# Fitting a helical minibinder to a YdhG-like protein

The binding site on this bacterial YdhG-like domain-containing protein posed a problem of mixed chemistry. Aromatic and aliphatic side chains lay among lysines, arginines and aspartates, so a binder had to cover oily surface without stranding charged groups away from water or a partner. All structures and binding outcomes described here came from computation, and none was measured.

Target sequence: MNPEVDMFLSKAKKWREEMFLLREIVLDCKLNEQIKWMHPCYTYQNNNIVLIHGFKDYCALLFFKGVLITDKAGLLIQQTENVQDRRQMRFTSLDDIVKLKTLIKDYVKEAIKIEQSGVKVAFKNTAEFNRPEEFEKLLQTDKEIELAFNSLTPGRQRGYLLYFSAAKQPKTRESRIEKYIPKILAGKGLDD

Starting binder sequence: RRLRRDFEKSVDSARDAEDILDFLEILILEAEDDEEFQEVLFDLIFSVLRSAKRKYPNYKFIYE

In silico complex, binder last:
Amino acid sequence: MNPEVDMFLSKAKKWREEMFLLREIVLDCKLNEQIKWMHPCYTYQNNNIVLIHGFKDYCALLFFKGVLITDKAGLLIQQTENVQDRRQMRFTSLDDIVKLKTLIKDYVKEAIKIEQSGVKVAFKNTAEFNRPEEFEKLLQTDKEIELAFNSLTPGRQRGYLLYFSAAKQPKTRESRIEKYIPKILAGKGLDD
Amino acid sequence: RRLRRDFEKSVDSARDAEDILDFLEILILEAEDDEEFQEVLFDLIFSVLRSAKRKYPNYKFIYE
């Protein structure tokens, strides 16, 4: 029992009972418990296996290499198309967790075996990232911007695509794109 | 700005570059879930990425 995780749970305003039960289930799988990035994180031989995270509308068990889990029961959710390895098992009630207890343990055990195997997940290519319609149209109609964007490193390209596509409203996507045209033309990434 | 200091501590305490990449992916999930504060969260994500590039200049992060 890690006292920092005890403290985290004692201060939780939402999902407290759900996170408490998830903690018990995951600890039965012989993982090491610690706080990482302000959340309960469970490791096998210092490698991250799962993390307990409360979101606005659900409580989640995040599998760091969830993409590699077979997921016969169809329980793992990819939050967006841009997510590489992470997959989530999502819960909105304590009863959801109780019903799935055995499957949760099975998924955690599979995640441990995957980590033991040493398999690594390759980064998505830039072409696999979601391209907002508004940005696609801009590149098709403005050759100078298209050339500048295509000359950026693949990582800088992915950063722009991630940031532009994260906005759910078209007006916000257009505003983000317009704001960063000068940086793209200057050959810079978002963090430059 | 308490959040920024917490994030910088996470970079400083990371065991290796893959641990920081995991951190970045968690921050991105949080930003995608929080529309109201998404701009602030992305500013922090990029700050973490800059710090990570300085700490691990030879590691190729997915967003560089």

The 64-residue binder had three helices and a C-terminal tail. Each variant was made from the working design, meaning the best one so far, and its substitutions were kept only if predicted binding improved.

## The turn between helices 2 and 3, and the tail

The first variant was D33->K + E35->L. Binder D33 rested against target F55 and hydrogen-bonded to the backbone of target K56, while binder E35 lay against target K168. When the pair was introduced, the predicted verdict for binding was impairment. The binder could not be placed reliably, so no new contacts could be read. Removing two acids near target lysines may have been costly.

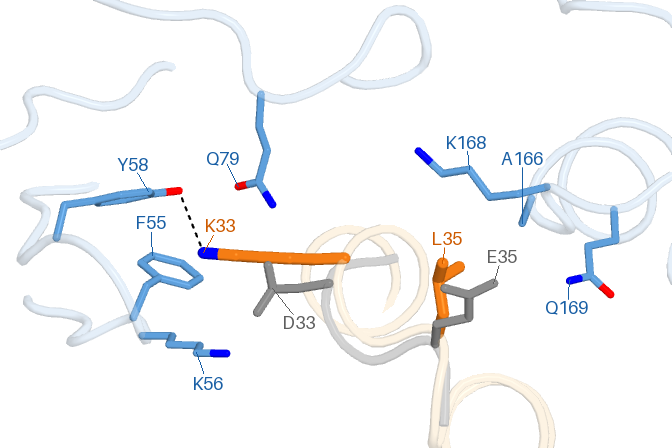
D33->K + E35->L near target F55, K56 and K168, with old side chains in gray, new ones in orange and target residues in blue. Dashes in these pictures mark polar contacts in a single prediction; some don't hold up in repeat predictions, and the text doesn't count them.

K60->E + Y63->P altered the tail, where K60 grazed target F123 and Y63 lay against target F129, R158 and L162. Judged against the working design, the pair conferred essentially no change in predicted binding. The glutamate reached target P154 and the G155 backbone, and the proline stayed against R158 and L162, adding a backbone hydrogen bond to R158. These gains may have offset the lost F129 contact, though contacts also shifted elsewhere.

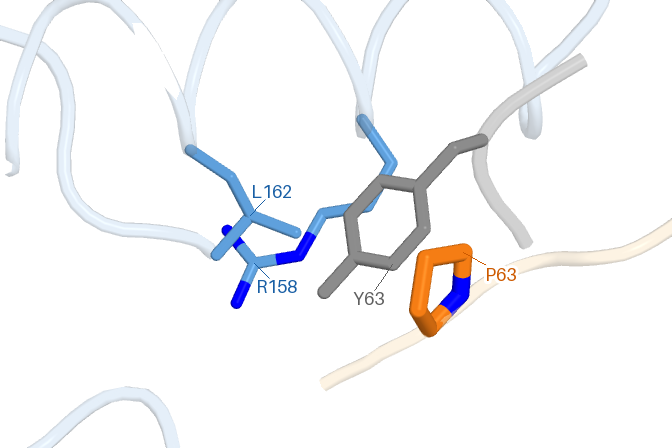
Y63->P beside target R158 and L162, with the old binder laid onto the new pose.

Next came E32->R + I62->L. Binder E32 hydrogen-bonded to target T80, and binder I62 sat among target Q84, F123 and R158. With these substitutions, predicted binding weakened. No dependable model of the complex emerged, leaving it unclear whether the charge reversal or the altered branching was responsible.

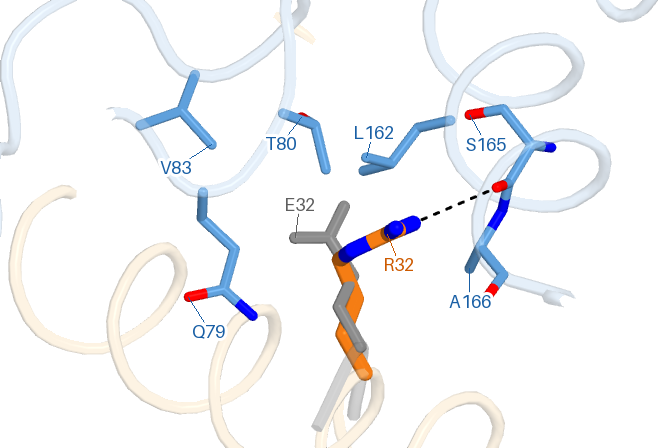
E32->R near target Q79, T80 and V83.

## The two ends of the binder

In D6->E + E64->S, the old aspartate only brushed target M38, and the old glutamate made a backbone hydrogen bond to target T153. Once both substitutions were in, the computed verdict was improvement, and both were carried forward. Binder E6 lay more fully against target M38, and binder S64 preserved the backbone bond. Longer reach at position 6 or less charge at the tail could have helped, but the two were not separated.

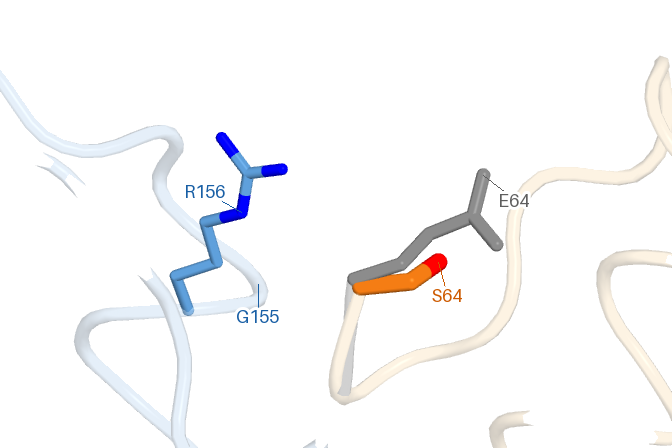
E64->S beside target G155 and R156.

R1->S replaced the binder's first residue, which had no lasting contact with the target. Compared with the working design, it conferred greatly improved predicted binding and was kept. The serine made no lasting contact either, so contacts did not explain the gain. One possibility was that shedding a positive charge suited a site rich in basic residues.

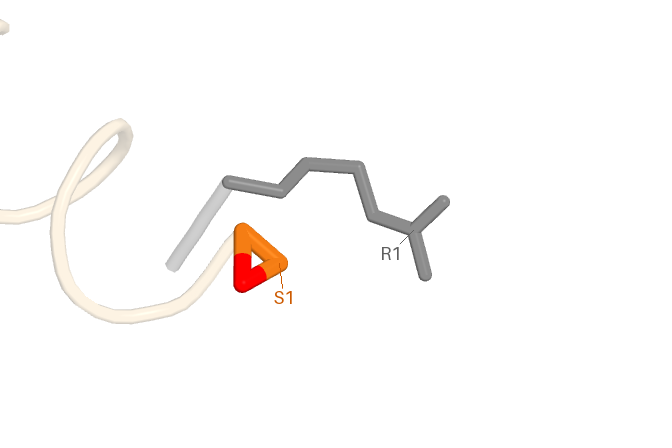
R1->S, with no target residue close enough to be drawn.

E6->V + S64->L followed. In the working design, E6 now only skimmed target M38, while S64 held its backbone bond to target T153. With these two hydrophobic replacements, modelled binding weakened. The valine also skimmed M38, but the leucine lost the T153 bond, and binder L49 and R50 came away from target D191. This suggested that a bulky terminal residue had unsettled the tail and its surroundings.

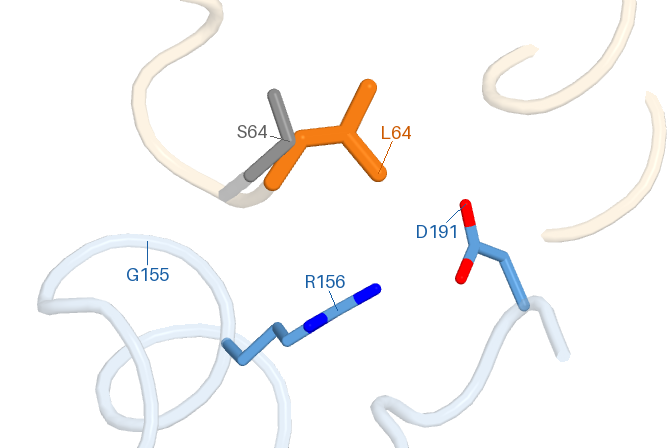
S64->L near target G155, R156 and D191.

## Along helices 2 and 3

L21->E + Y56->F changed a binder leucine that lay against target F123 and a binder loop tyrosine with no steady target partner. When the pair was introduced, the predicted verdict was improvement, and this became the working design. Binder E21 only grazed target R86, and binder F56 remained out of contact. Added negative charge near that arginine may have helped, but the contacts offered no clear explanation.

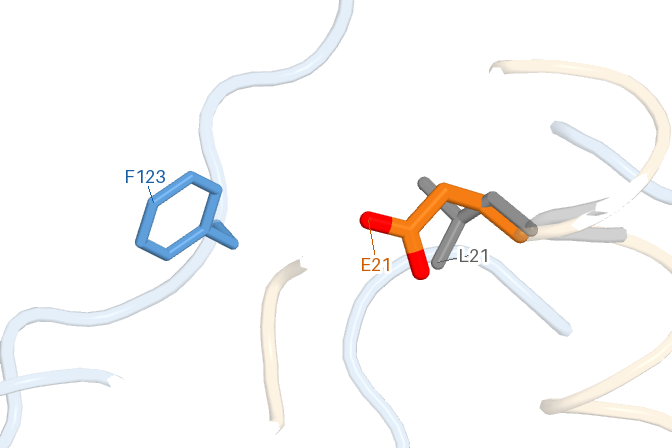
L21->E beside target F123.

Q38->D + F42->N fell on helix 3. Binder Q38 hydrogen-bonded to target R176 and the A166 backbone, and binder F42 covered target L162, Y163 and A166. Judged against the working design, the pair conferred greatly diminished predicted binding. The aspartate formed a salt bridge with R176, but the asparagine reached only Y163. Trading a large ring for a small polar group probably uncovered a hydrophobic patch, at a cost the new ion pair could not repay.

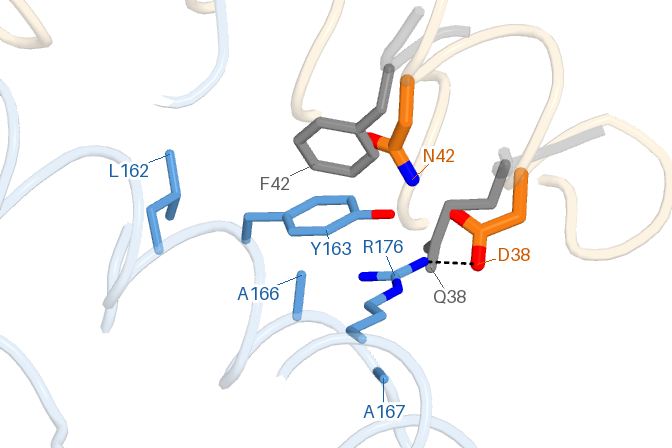
Q38->D + F42->N facing target L162, Y163, A166 and R176.

D19->V + D33->W removed two acids from helix 2. D19 formed a salt bridge with target K36 and a hydrogen bond with target N48, while D33 engaged target F55 and the K56 backbone. With both replaced, predicted binding weakened. The valine scarcely reached target W37, and the tryptophan lay against F55 and K56 without the hydrogen bond. Extra nonpolar surface apparently could not make up for the lost polar bonds.

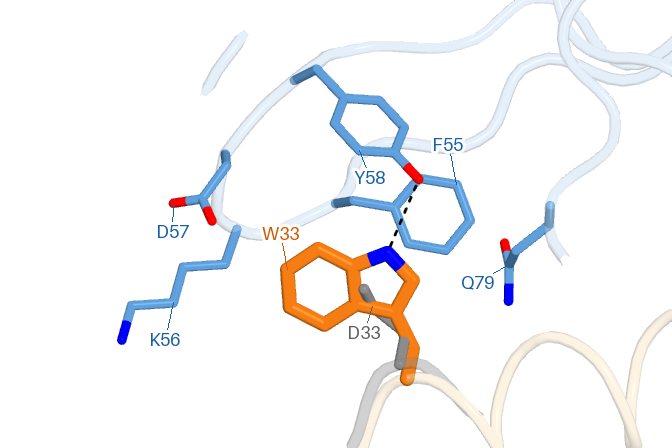
D33->W beside target F55, K56 and Y58.

L27->I + I45->L exchanged isomers at two binder positions without persistent target contacts. When both were introduced, the computed verdict was improvement, and they joined the working design. Neither new residue engaged the target, but binder E21 now met target F123, binder E25 formed a salt bridge with target R86, and binder I26 reached target L51. Repacking within the binder may have adjusted how helix 2 sat.

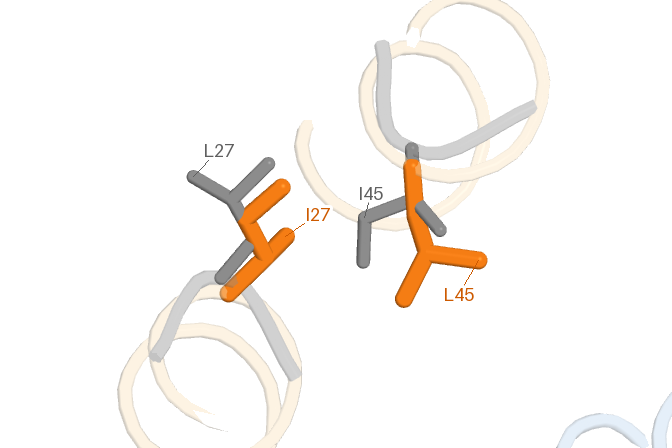
L27->I + I45->L, with no target residue near enough to be shown.

## The edges of the site and its polar contacts

S1->R + D43->E restored the binder's original arginine and lengthened an acid on helix 3. Neither old residue had a steady partner on the target. Relative to the working design, the pair conferred diminished predicted binding. The new residues also stayed out of contact, leaving the cause unseen, although the result agreed with the earlier preference for serine over arginine at position 1.

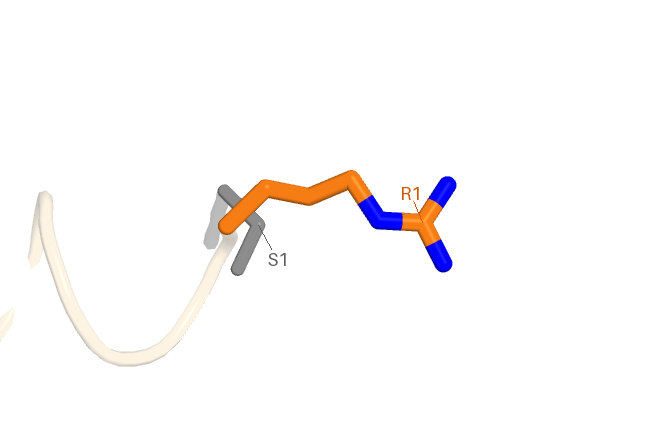
S1->R, with no target residue within drawing distance.

R15->P + E25->M removed two charges. Binder R15 hydrogen-bonded to the backbone of target N46 but sat near the like charge of target K36. Binder E25 bonded to the backbone of target Q84, D85 and R86 and formed a salt bridge with R86. With this pair, predicted binding held steady, so it was not kept. The proline made no lasting contact, while the methionine lay against target V83 and R86. Relief of repulsion and new contacts, including binder I28 against target V83, may have balanced the lost bonds.

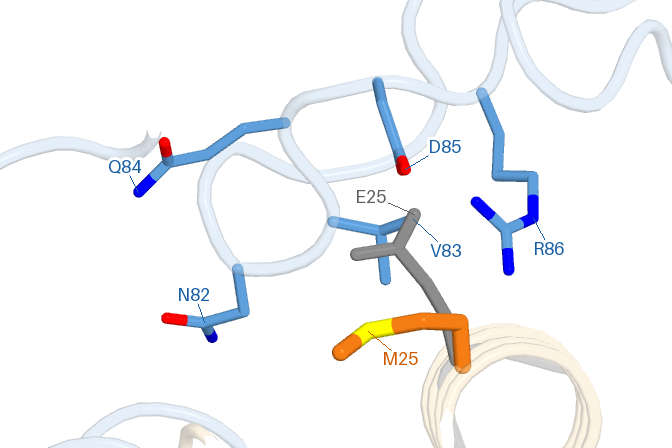
E25->M alongside target V83, Q84, D85 and R86.

In S10->E + Q38->N, the old serine brushed target W37, and the old glutamine touched target A166 and hydrogen-bonded to target R176. When these substitutions were made, the predicted verdict was no appreciable change. The glutamate lay against W37 and bonded to its backbone, while the asparagine kept the R176 bond but left A166. Binder E6 also slipped off target M38, so gains and losses plausibly cancelled.

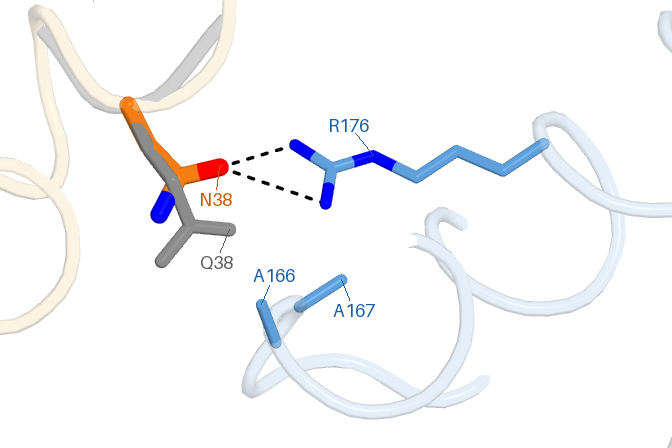
Q38->N near target A166, A167 and R176.

## The tail's hydrophobic residues and the helical faces

Y63->A, made alone, removed the binder ring that lay against target F129, R158, G159 and L162. Judged against the working design, it conferred diminished predicted binding. The alanine made only glancing contacts around target G155 and G159. Proline had been tolerated here alongside K60->E while still touching R158 and L162, so covering those residues may have mattered more than aromaticity itself.

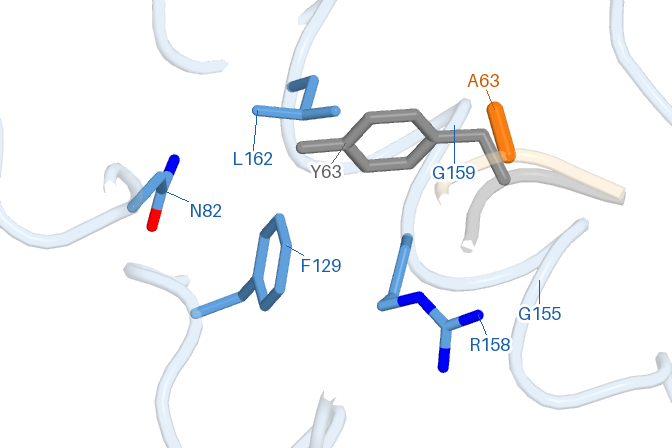
Y63->A among target F129, R158, G159 and L162.

R15->E + I62->D introduced two acids. Binder R15 had bonded to the backbone of target N46, and binder I62 had touched target Q84 and F123, with a backbone hydrogen bond to target R158. With the pair, modelled binding weakened. The glutamate merely grazed N46, and the aspartate kept F123 and the R158 bond but lost Q84. The salt bridge between binder E25 and target R86 also disappeared. Negative charge seemed to be no general remedy, even at this basic site.

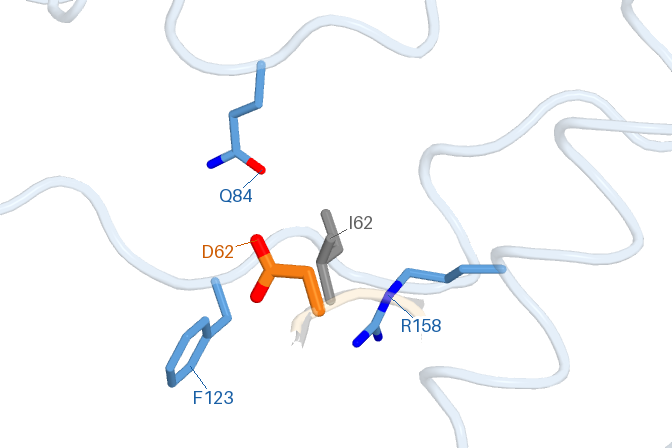
I62->D beside target Q84, F123 and R158.

E18->K reversed a binder charge that had formed a salt bridge with target K120. When it was introduced, the computed verdict was essentially no change, and the glutamate stayed. The lysine lost the bridge and sat near the like charge of target K65. Water may have screened these charges enough that neither interaction counted for much.

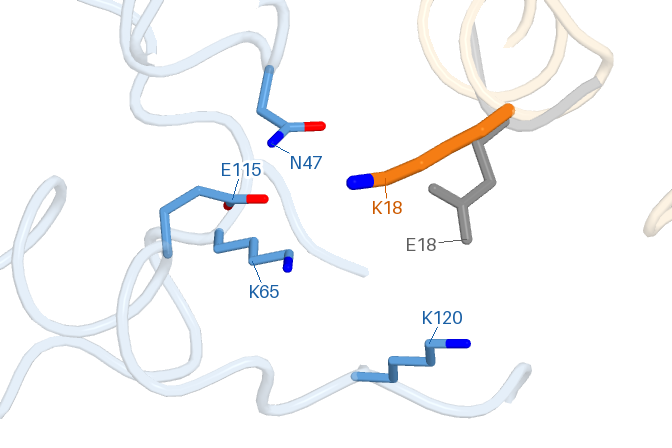
E18->K near target K65, E115 and K120.

E39->W + I62->F added two aromatic side chains. Binder E39 hydrogen-bonded to target Y163 and paired with target R176, while binder I62 lay against target Q84 and F123. Compared with the working design, the variant conferred diminished predicted binding. The phenylalanine gained packing against target F129 and R158, but the tryptophan found no steady partner. Losing the glutamate's polar bonds may have outweighed that gain, though the larger tail residue could also have disturbed the fit.

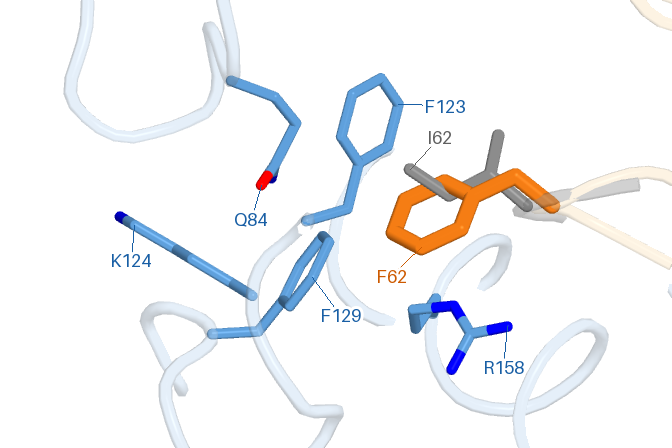
I62->F among target Q84, F123, F129 and R158.

F42->I + Y63->D replaced two binder rings that shared target L162. F42 also covered target Y163 and A166, and Y63 covered target F129, R158 and G159. With both changed, predicted binding weakened sharply. The isoleucine retained only Y163, the aspartate skimmed target G155 and R156, and binder E39 lost its hydrogen bond to Y163. Uncovering the hydrophobic surface around L162 from two sides was the likely cause.

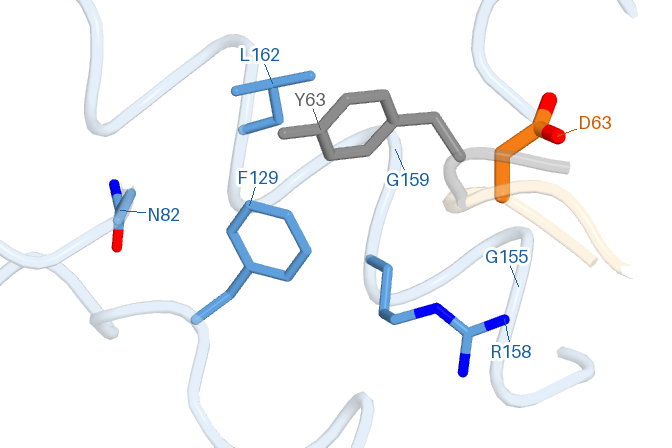
Y63->D near target F129, G155, R158 and L162.

## The interface as a whole

The best design overall carried R1->S + D6->E + L21->E + L27->I + I45->L + Y56->F + E64->S. Its predicted binding was far better than that of the starting design, and its interface was modelled with confidence.

Final binder sequence: SRLRREFEKSVDSARDAEDIEDFLEIIILEAEDDEEFQEVLFDLLFSVLRSAKRKFPNYKFIYS

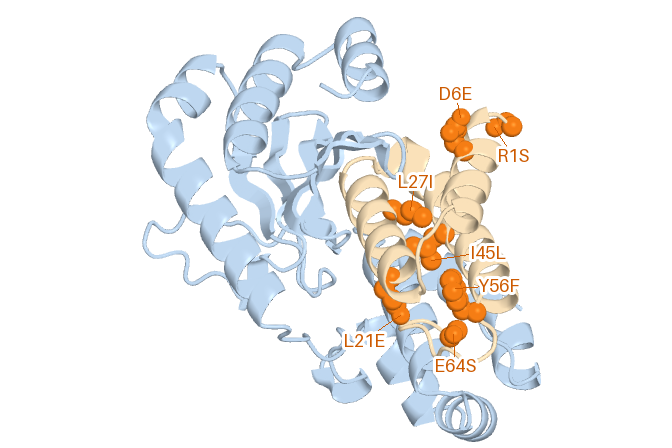
The whole final complex, with the target in pale blue, the binder in pale orange and side chains that differ from the start as orange spheres.

The predictions favored hydrophobic cover around target L162, supplied by phenylalanine at binder position 42 and by tyrosine, or possibly proline, at 63. They also favored keeping a hydrogen-bonding amide at 38 and glutamate at 39, both facing target R176. Binder D19, E32, D33 and I62 appeared worth preserving, although each was changed only in pairs. Binder D22, F23, I26 and L29 covered the region around target W37, F55 and R86, but were never varied.

Away from these contacts, the predictions favored serine over arginine at binder position 1, the only gain traced to a single substitution. Paired changes supported glutamates at 6 and 21, a small polar residue at 64, and the conservative replacements at 27, 45 and 56, while position 18 tolerated either charge. The models argued against shrinking binder F42, putting alanine or aspartate at 63, ending the tail with leucine, or trading the acids at 19, 32, 33 and 39 for hydrophobic bulk or positive charge.